Nanobody variants against NH(3)-dependent NAD(+) synthetase

The target is NH(3)-dependent NAD(+) synthetase (nadE) from Coprothermobacter proteolyticus.

Target sequence: MNTAMEETQRIEQFLRKALVSERKHGYLIGVSGGLDSAVVLKLLVQAVGKENVLGLILPDRDTEKKSTTLARSLLEQEKVPYKVISMTPLLRHLGVYKDMPLFLLPTRGLKESIVRRFYNDYTKKLNKPVFFAQWEEPPTQLPYFYEGIAYYRIKHRVRMATLYYYAEKNDYLLVGCTNLSERLIGFYVKYGDDVCDVAPIAHLYKTEVRQLSEYLSVPEDIRNRPPSPDLIPGITDEYSLGINYETLDQILAGLEEGKTAEDLKQLFPADIVELVINQVKFTQKLEGKPYMLKRA

Starting nanobody, numbered sequentially rather than by an antibody scheme: DVQLVESGGGLVQPGGSLRLSCAASGFNFDEYAVGWFRQAPGKEREFIGAISYTGNSTYYAVSEKGRFTISRDNSKNTLYLQMNSLRPEDTAVYYCAAQESWYDLEDSSQFRYWGQGTLVTVSS

Modelled complex:
């Protein structure tokens, strides 16, 4: 990464050029209360002005209240117009909340404990963190395994549909907040949070996004939060991955520099290096369009 | 149990001033943007202005710029409207309203909660 100042200027120029090229009036952004969307929001305001940005806050029943509070607070500080739209009625109507009967548990703390017990049990039975295991057929029946996958993925897809509806209503481009770390290991939902018109931080590792957040004066209470998709109670990025972003990004950066698996195993646990390398290879196969026949 | 209750309405002479209050209960007032509308007899409801949930941003209808000031006190769950230089055409029922968003503020359909209104009469 260039210096934070140089990288910020480069991204701002990219954002301005995209508006001109697409003949659009501004950007629509989903603001989660997390680090990545906060950095992108700051960049948008600096690039195109607060009056040309519209924020959406899209909570559902399982969204931590702090996420909504931080998202709203940031949008107020930046003086960006925003709309709060609960996804709960639509998700309830689809029956999503019945597939995971968390409503039977009286507190968020208890929901988090039970969910973590299932994740720990899955990790033991699958001999790897749940994020990496989701792409494999489990060797035994696991309760709620496919329901859990559908549960979190549908939330991203409902959010994506809502984001594009408002982007199109305003003749705005939809900006995405996926970073390079997430892209390389497939830590996104296909046809969900990976779908956007412009992706201004997709070339930056999570740890580099953190460096930008300091330069851009993102509030400390956002910068210090554990990264989380905030879709299932108790599950952060690093809990699902079983790897912290500093280790992940060092492995990914080593691969970018041309280091071999053997080189990386001298610096990091061998099992983690193998998980990451195999996931990067797998994710490269998942990128792209539907299977299609070639024209004869 | 959600209530917004306006008070402070009454009769005032042209050129006078009046301060309206709106007391909120039954919801988390400090998480809502709040605003004022008015409706004169035989006319459509008219947006006056709104204030964001922290009070850091305000938005006024163009016609009310400079005469009216909106403020809030989250510790008292109360919204205020200070009206100065009142005119007979300001005679209306004044309503407070609340919403979670800070978007399309002049559209009354965006506001989730409404008060019952307080009458302001401006006449000699």
């Amino acid at each position: 990464m260039n210096t934070a100042m140089e990288e910020t200027q480069r991204i701002e120029q990219f954002l301005r050029k995209a508006l001109v090229s697409e003949r659009k009036h501004g950007y629509l952004i989903g603001v989660s209360g997390g680090l990545d969307s906060a950095v992108v929001l700051k960049l948008l305001v600096q690039a195109v002005g607060k009056e040309n940005v519209l924020g959406l806050i899209l909570p559902d029943r399982d969204t931590e209240k702090k996420s909504t509070t931080l998202a709203r607070s940031l949008l107020e500080q930046e003086k960006v117009p925003y709309k709060v739209i609960s996804m709960t009625p639509l998700l309830r109507h689809l029956g999503v909340y019945k597939d995971m009967p968390l409503f039977l548990l009286p507190t968020r703390g208890l929901k988090e404990s039970i969910v973590r017990r299932f994740y720990n049990d899955y990790t033991k039975k699958l001999n790897k963190p749940v994020f990496f295991a989701q792409w494999e057929e489990p060797p035994t029946q696991l309760p709620y395994f496919y329901e859990g996958i559908a549960y979190y993925r549908i939330k991203h897809r409902v959010r994506m549909a809502t984001l594009y509806y408002y982007a199109e209503k305003n003749d705005y481009l939809l900006v995405g907040c996926t970073n390079l770390s997430e892209r390389l290991i497939g830590f996104y939902v296909k046809y969900g949070d990976d779908v956007c018109d412009v992706a201004p931080i997709a070339h930056l590792y999570k740890t580099e996004v953190r460096q930008l957040s300091e330069y851009l004066s993102v509030p400390e209470d956002i910068r210090n939060r554990p990264p989380s998709p905030d879709l299932i109670p108790g599950i952060t990025d690093e809990y699902s991955l079983g790897i912290n972003y500093e280790t992940l990004d060092q492995i990914l950066a080593g691969l970018e520099e041309g280091k071999t698996a053997e080189d990386l195993k001298q610096l990091f646990p061998a099992d983690i290096v193998e998980l990451v390398i195999n996931q990067v290879k797998f994710t490269q196969k998942l990128e792209g369009k539907p299977y299609m026949l070639k024209r004869a | 149990d959600v209530q917004l209750v306006e008070s402070g309405g009454g009769l005032v002479q042209p050129g006078g001033s009046l301060r309206l209050s709106c007391a909120a209960s039954g919801f988390n007032f400090d998480e809502y943007a709040v605003g004022w509308f008015r409706q004169a007899p035989g006319k459509e409801r008219e947006f006056i202005g709104a204030i964001s949930y922290t009070g850091n941003s305000t938005y006024y209808a163009v016609s009310e710029k400079g005469r009216f000031t909106i403020s809030r006190d989250n510790s008292k769950n109360t919204l205020y409207l200070q009206m100065n230089s009142l005119r007979p055409e300001d005679t209306a029922v004044y309503y407070c309203a609340a919403q979670e968003s800070w978007y399309d503020l002049e559209d009354s359909s965006q506001f989730r909660y409404w008060g019952q209104g307080t009458l302001v009469t401006v006449s000699s």

All structures and binding effects described here are predicted by computation, and none has been measured.

Round 1 makes E100M in CDR3, which is predicted, with some doubt, to destabilize the complex. The binder trades a carboxylate for a flexible hydrophobic side chain. Neither version docks reliably, so no contact explains the result. The starting design remains the parent, the best design so far and the base for the next edit.

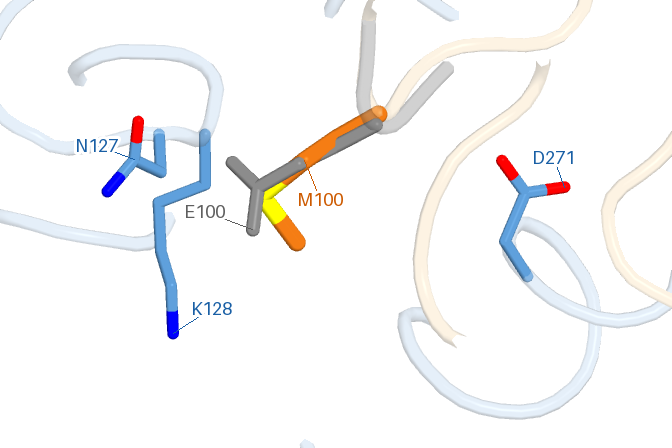
E100M, with the parent laid onto the variant's pose, showing the old side chain in gray, the new one in orange, and target Asn127, Lys128 and Asp271 in blue. Each close-up shows one of several predicted models, with close polar atoms joined by dashes; the text follows the consensus of the predictions, so the two can differ.

In round 2 the edit is Q110M, also in CDR3, and the prediction is that it probably destabilizes the complex. Methionine has roughly the length of glutamine without its polar amide. The binder's placement is uncertain with either residue, and the parent is kept.

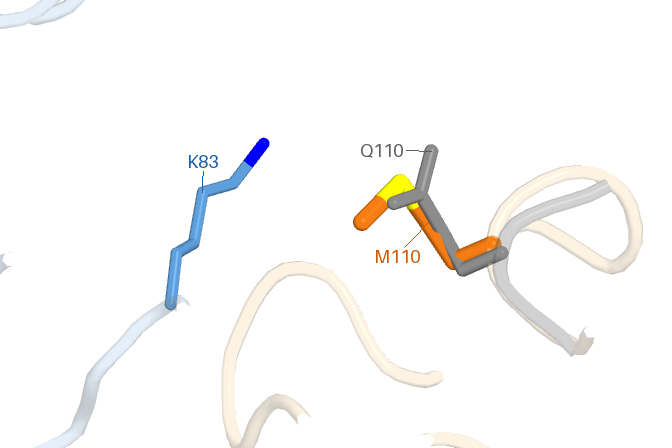
Q110M, shown with target Lys83.

Round 3 tries Q110S, which is likewise predicted to destabilize the complex, though not with certainty. Serine is polar but short and uncharged, and there is again no dependable structure to interpret. The edit is dropped.

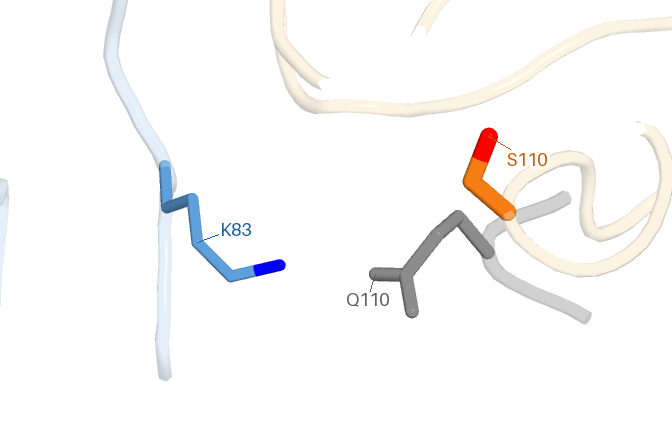
Q110S, shown with target Lys83.

Round 4 tries Q110E, and this edit is predicted to stabilize the complex. With Gln110 the binder has no settled position, whereas with Glu110 it docks and forms a salt bridge to target Lys83. Glutamate and glutamine have nearly the same shape, so the negative charge is the likely cause, which would also explain why neutral methionine and serine do not help. This variant becomes the parent.

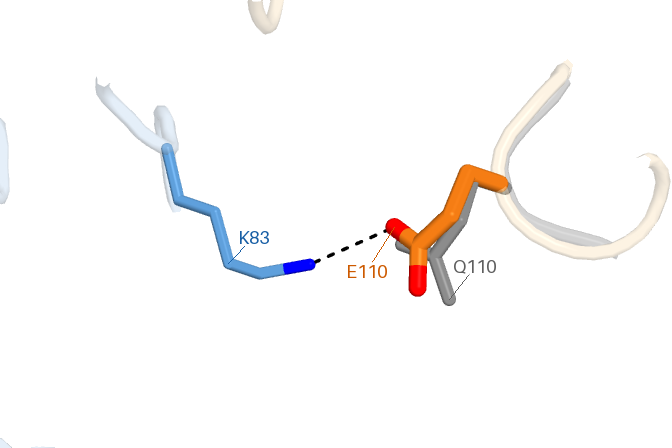
Q110E, shown with target Lys83.

Round 5 moves to CDR2 with T54G, which is predicted to destabilize the complex greatly. In the parent, Thr54 lies against target Glu76 and hydrogen bonds to it. With glycine, the binder can no longer be placed reliably. Losing the hydroxyl probably matters, and glycine may also loosen the loop. Thr54 stays.

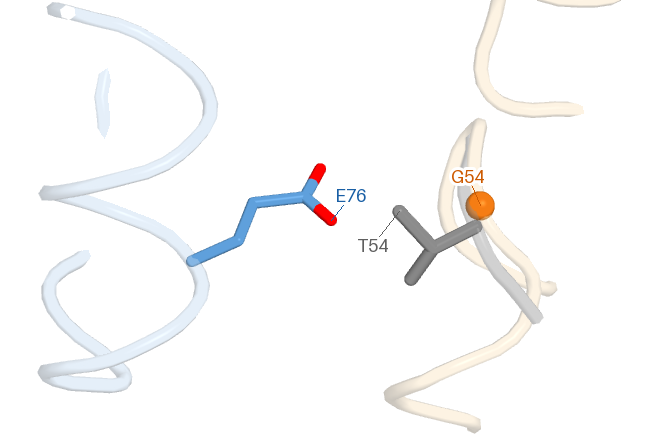
T54G, shown with target Glu76.

S57D, the CDR2 edit of round 6, is predicted to destabilize the complex severely. Binder Ser57 only grazes target Glu76 and Lys79, yet the Asp57 variant has no well-defined binding mode. A plausible reading is that the new carboxylate is repelled by Glu76 and the nearby lysine does not compensate. The parent is unchanged.

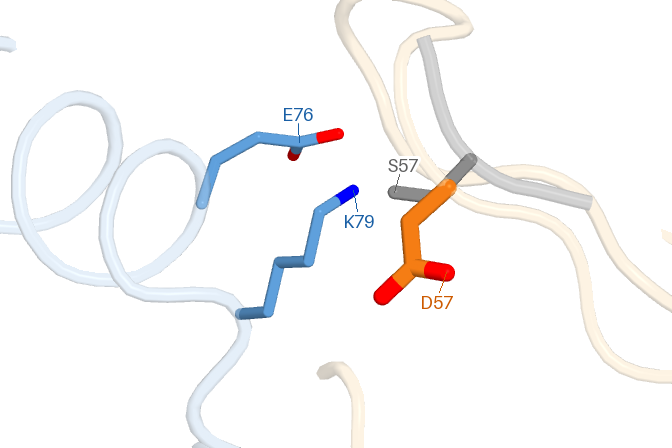
S57D, shown with target Glu76 and Lys79.

Round 7 makes T54A, which is predicted to destabilize the complex. Where Thr54 has both packing and a hydrogen bond with target Glu76, Ala54 makes no consistent contact with the target. The penalty is smaller than with glycine, perhaps because alanine restrains the backbone more, but both results suggest that the hydroxyl is useful. The edit is not kept.

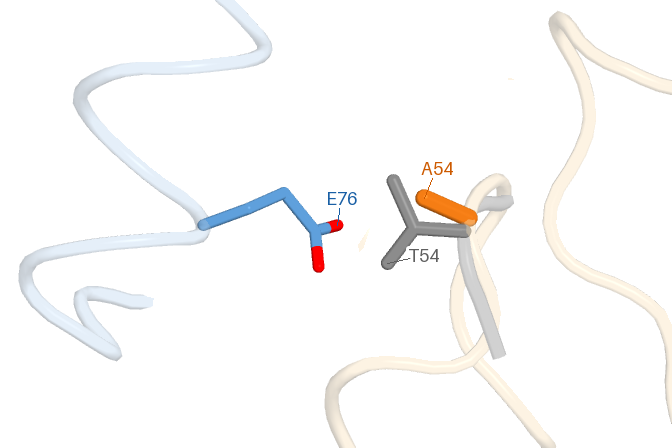
T54A, shown with target Glu76.

Round 8 makes T54S, which is predicted to stabilize the complex. Ser54 retains the hydrogen bond to target Glu76 and gives up threonine's packing against that residue. Taken with glycine and alanine, this points to the hydroxyl as the important group, although the contacts do not show why removing the methyl helps. The new parent carries Q110E and T54S.

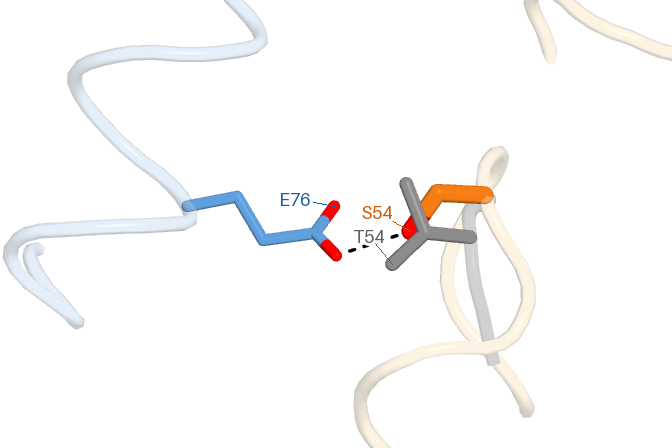
T54S, shown with target Glu76.

In round 9, Y53E in CDR2 is predicted to destabilize the complex by a wide margin. Binder Tyr53 rests against target Arg72 and Glu76 and hydrogen bonds to the backbone of target Ser73, all in one helix. With Glu53 the docking becomes unreliable. Glutamate could in principle pair with Arg72, but losing the broad ring and placing an acid beside Glu76 probably cost more. Tyr53 is retained.

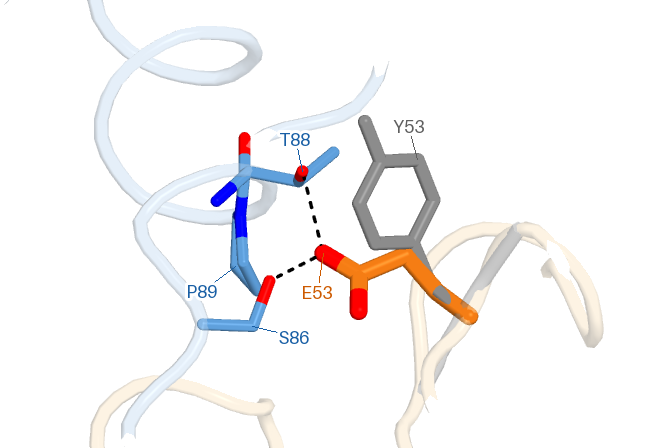
Y53E, with the parent laid onto the variant's pose and target Ser86, Thr88 and Pro89 drawn.

Round 10 turns to CDR1 with N28W, an edit predicted to destabilize the complex. Asn28 just brushes target Lys65, and the much larger Trp28 does no more. Meanwhile binder Tyr53 loses its hydrogen bond to the backbone of target Ser73. The added bulk may shift the binder slightly while offering no packing in return. The parent stands.

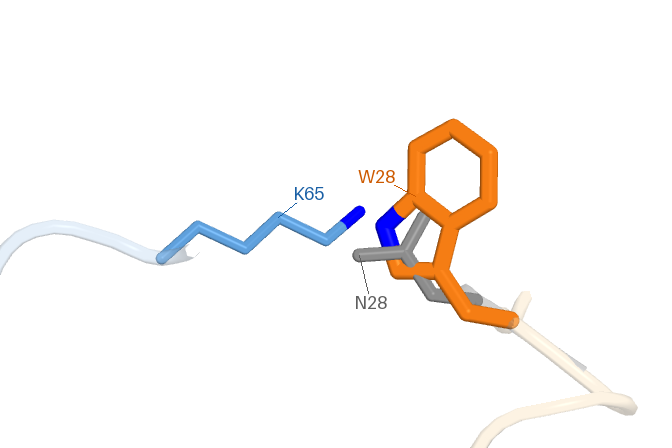
N28W, shown with target Lys65.

Round 11 puts S101F into CDR3, and it is predicted to destabilize the complex strongly. In the parent, Ser101 sits against target Lys83 and hydrogen bonds to the backbone of target Val84, both in a strand. The Phe101 variant finds no convincing position, which suggests there is too little room for a ring so close to that strand. It is set aside.

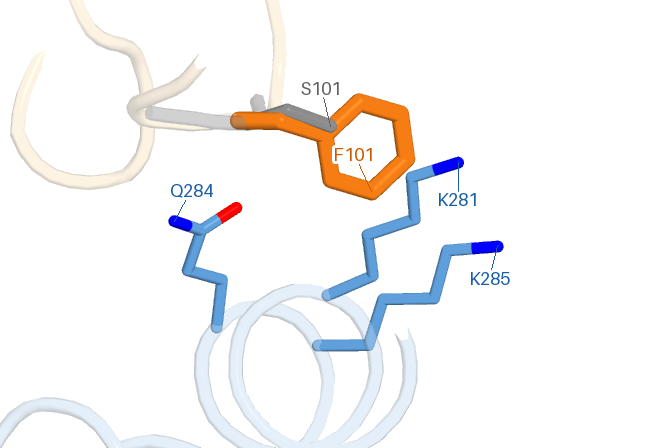
S101F, with the parent laid onto the variant's pose and target Lys281, Gln284 and Lys285 drawn.

Round 12 puts S101G at the same position, and it is predicted to stabilize the complex. Gly101 gives up serine's packing and hydrogen bond, making only light contact with target Tyr82 and Lys83. The gains appear elsewhere. Binder Glu100 forms a backbone-to-backbone hydrogen bond with target Val84, binder Glu31 settles against target Arg72, and binder Tyr53 gains a hydrogen bond to target Glu76. Removing the side chain probably lets CDR3 fit the strand more closely, in keeping with the poor result for phenylalanine. S101G joins Q110E and T54S in the parent.

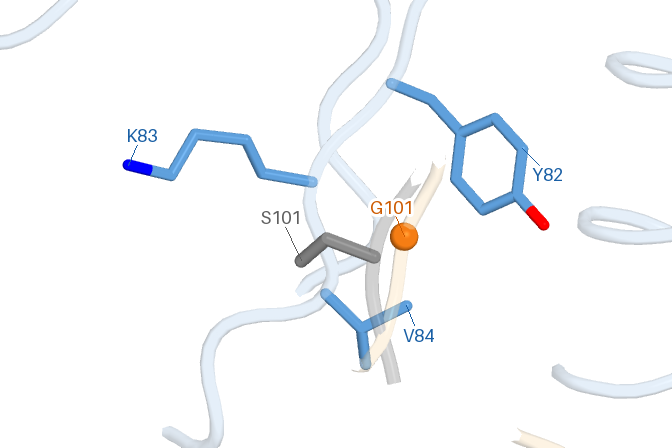
S101G, shown with target Tyr82, Lys83 and Val84.

The edit in round 13, Y103E in CDR3, is predicted to destabilize the complex sharply. Binder Tyr103 packs against target Leu54 and Lys83, whereas the Glu103 variant cannot be docked with confidence. The leucine and the hydrocarbon stem of the lysine seem to suit an aromatic ring, so a nearby positive charge is not enough to make an acid favorable. The parent keeps Tyr103.

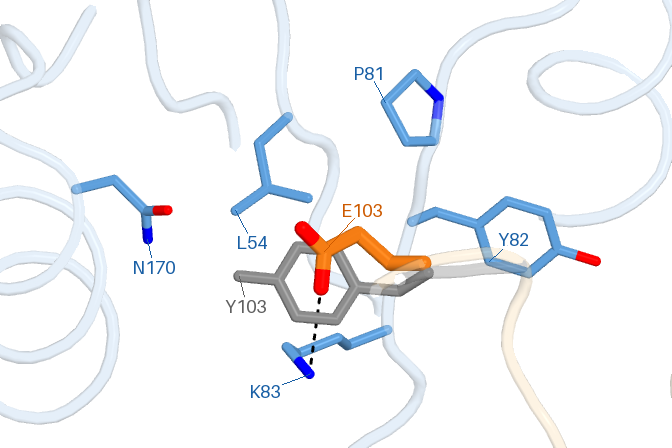
Y103E, shown with target Leu54, Pro81, Tyr82, Lys83 and Asn170.

Round 14 makes S52K in CDR2, which is predicted to destabilize the complex greatly. Binder Ser52 hydrogen bonds to target Glu76, and with Lys52 no reliable arrangement emerges. Lysine complements the charge of Glu76, but it is probably too long for a place where serine already reaches its partner. The edit is discarded.

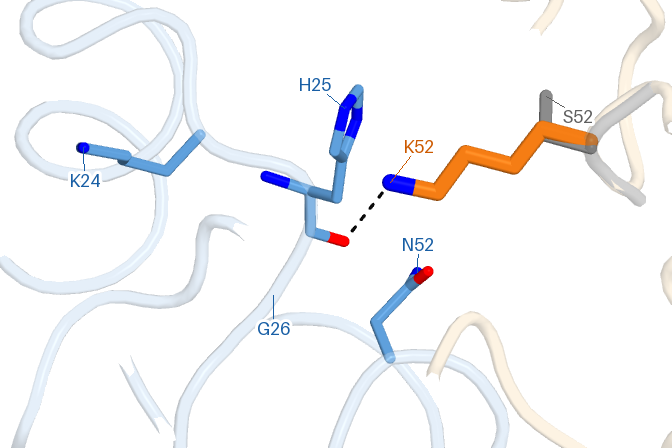
S52K, with the parent laid onto the variant's pose and target Lys24, His25, Gly26 and Asn52 drawn.

The best design overall is the round 12 variant, carrying T54S, S101G and Q110E. It is predicted to form a far more stable complex than the starting nanobody, and its interface is modelled with moderate confidence.

Final sequence: DVQLVESGGGLVQPGGSLRLSCAASGFNFDEYAVGWFRQAPGKEREFIGAISYSGNSTYYAVSEKGRFTISRDNSKNTLYLQMNSLRPEDTAVYYCAAQEGWYDLEDSSEFRYWGQGTLVTVSS

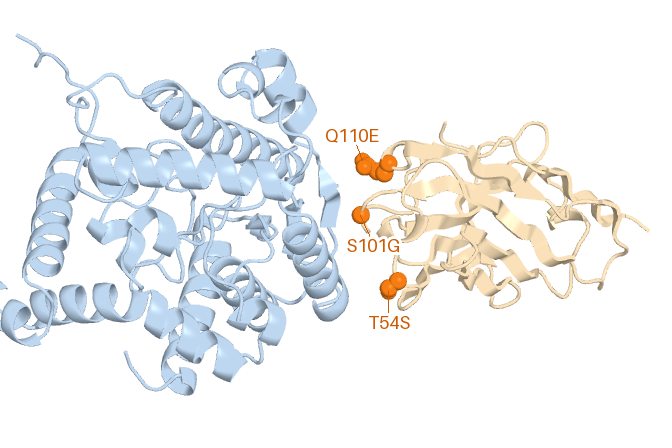
The whole final complex, with the target in pale blue, the binder in pale orange, and the T54S, S101G and Q110E sites as orange spheres.

The predictions favor a binder that engages both the target helix bearing Arg72 and Glu76 and the strand from Tyr82 to Val84. At the helix, they favor small hydroxyl side chains at binder positions 52 and 54, with a tyrosine at 53 between them. All three hydrogen bond to target Glu76, and the ring also lies against Arg72. Binder acids meet the surrounding positive charges, with salt bridges from Glu31 to target Lys65, Glu100 to target Arg72, and Glu110 to target Lys83.

Along the strand, the favored CDR3 pairs backbone to backbone, binder Glu100 with target Val84 and binder Trp102 with target Tyr82. Glycine is the best residue tried at 101, and Tyr103 supplies aromatic packing against target Leu54 and Lys83. Glu31 and Trp102 are never edited, so their roles rest on the modelled contacts alone. The predictions disfavor bulk at binder positions 28, 52 and 101, losing the hydroxyl at 54, an acid at 57 near target Glu76, and replacing Tyr53 or Tyr103 with glutamate.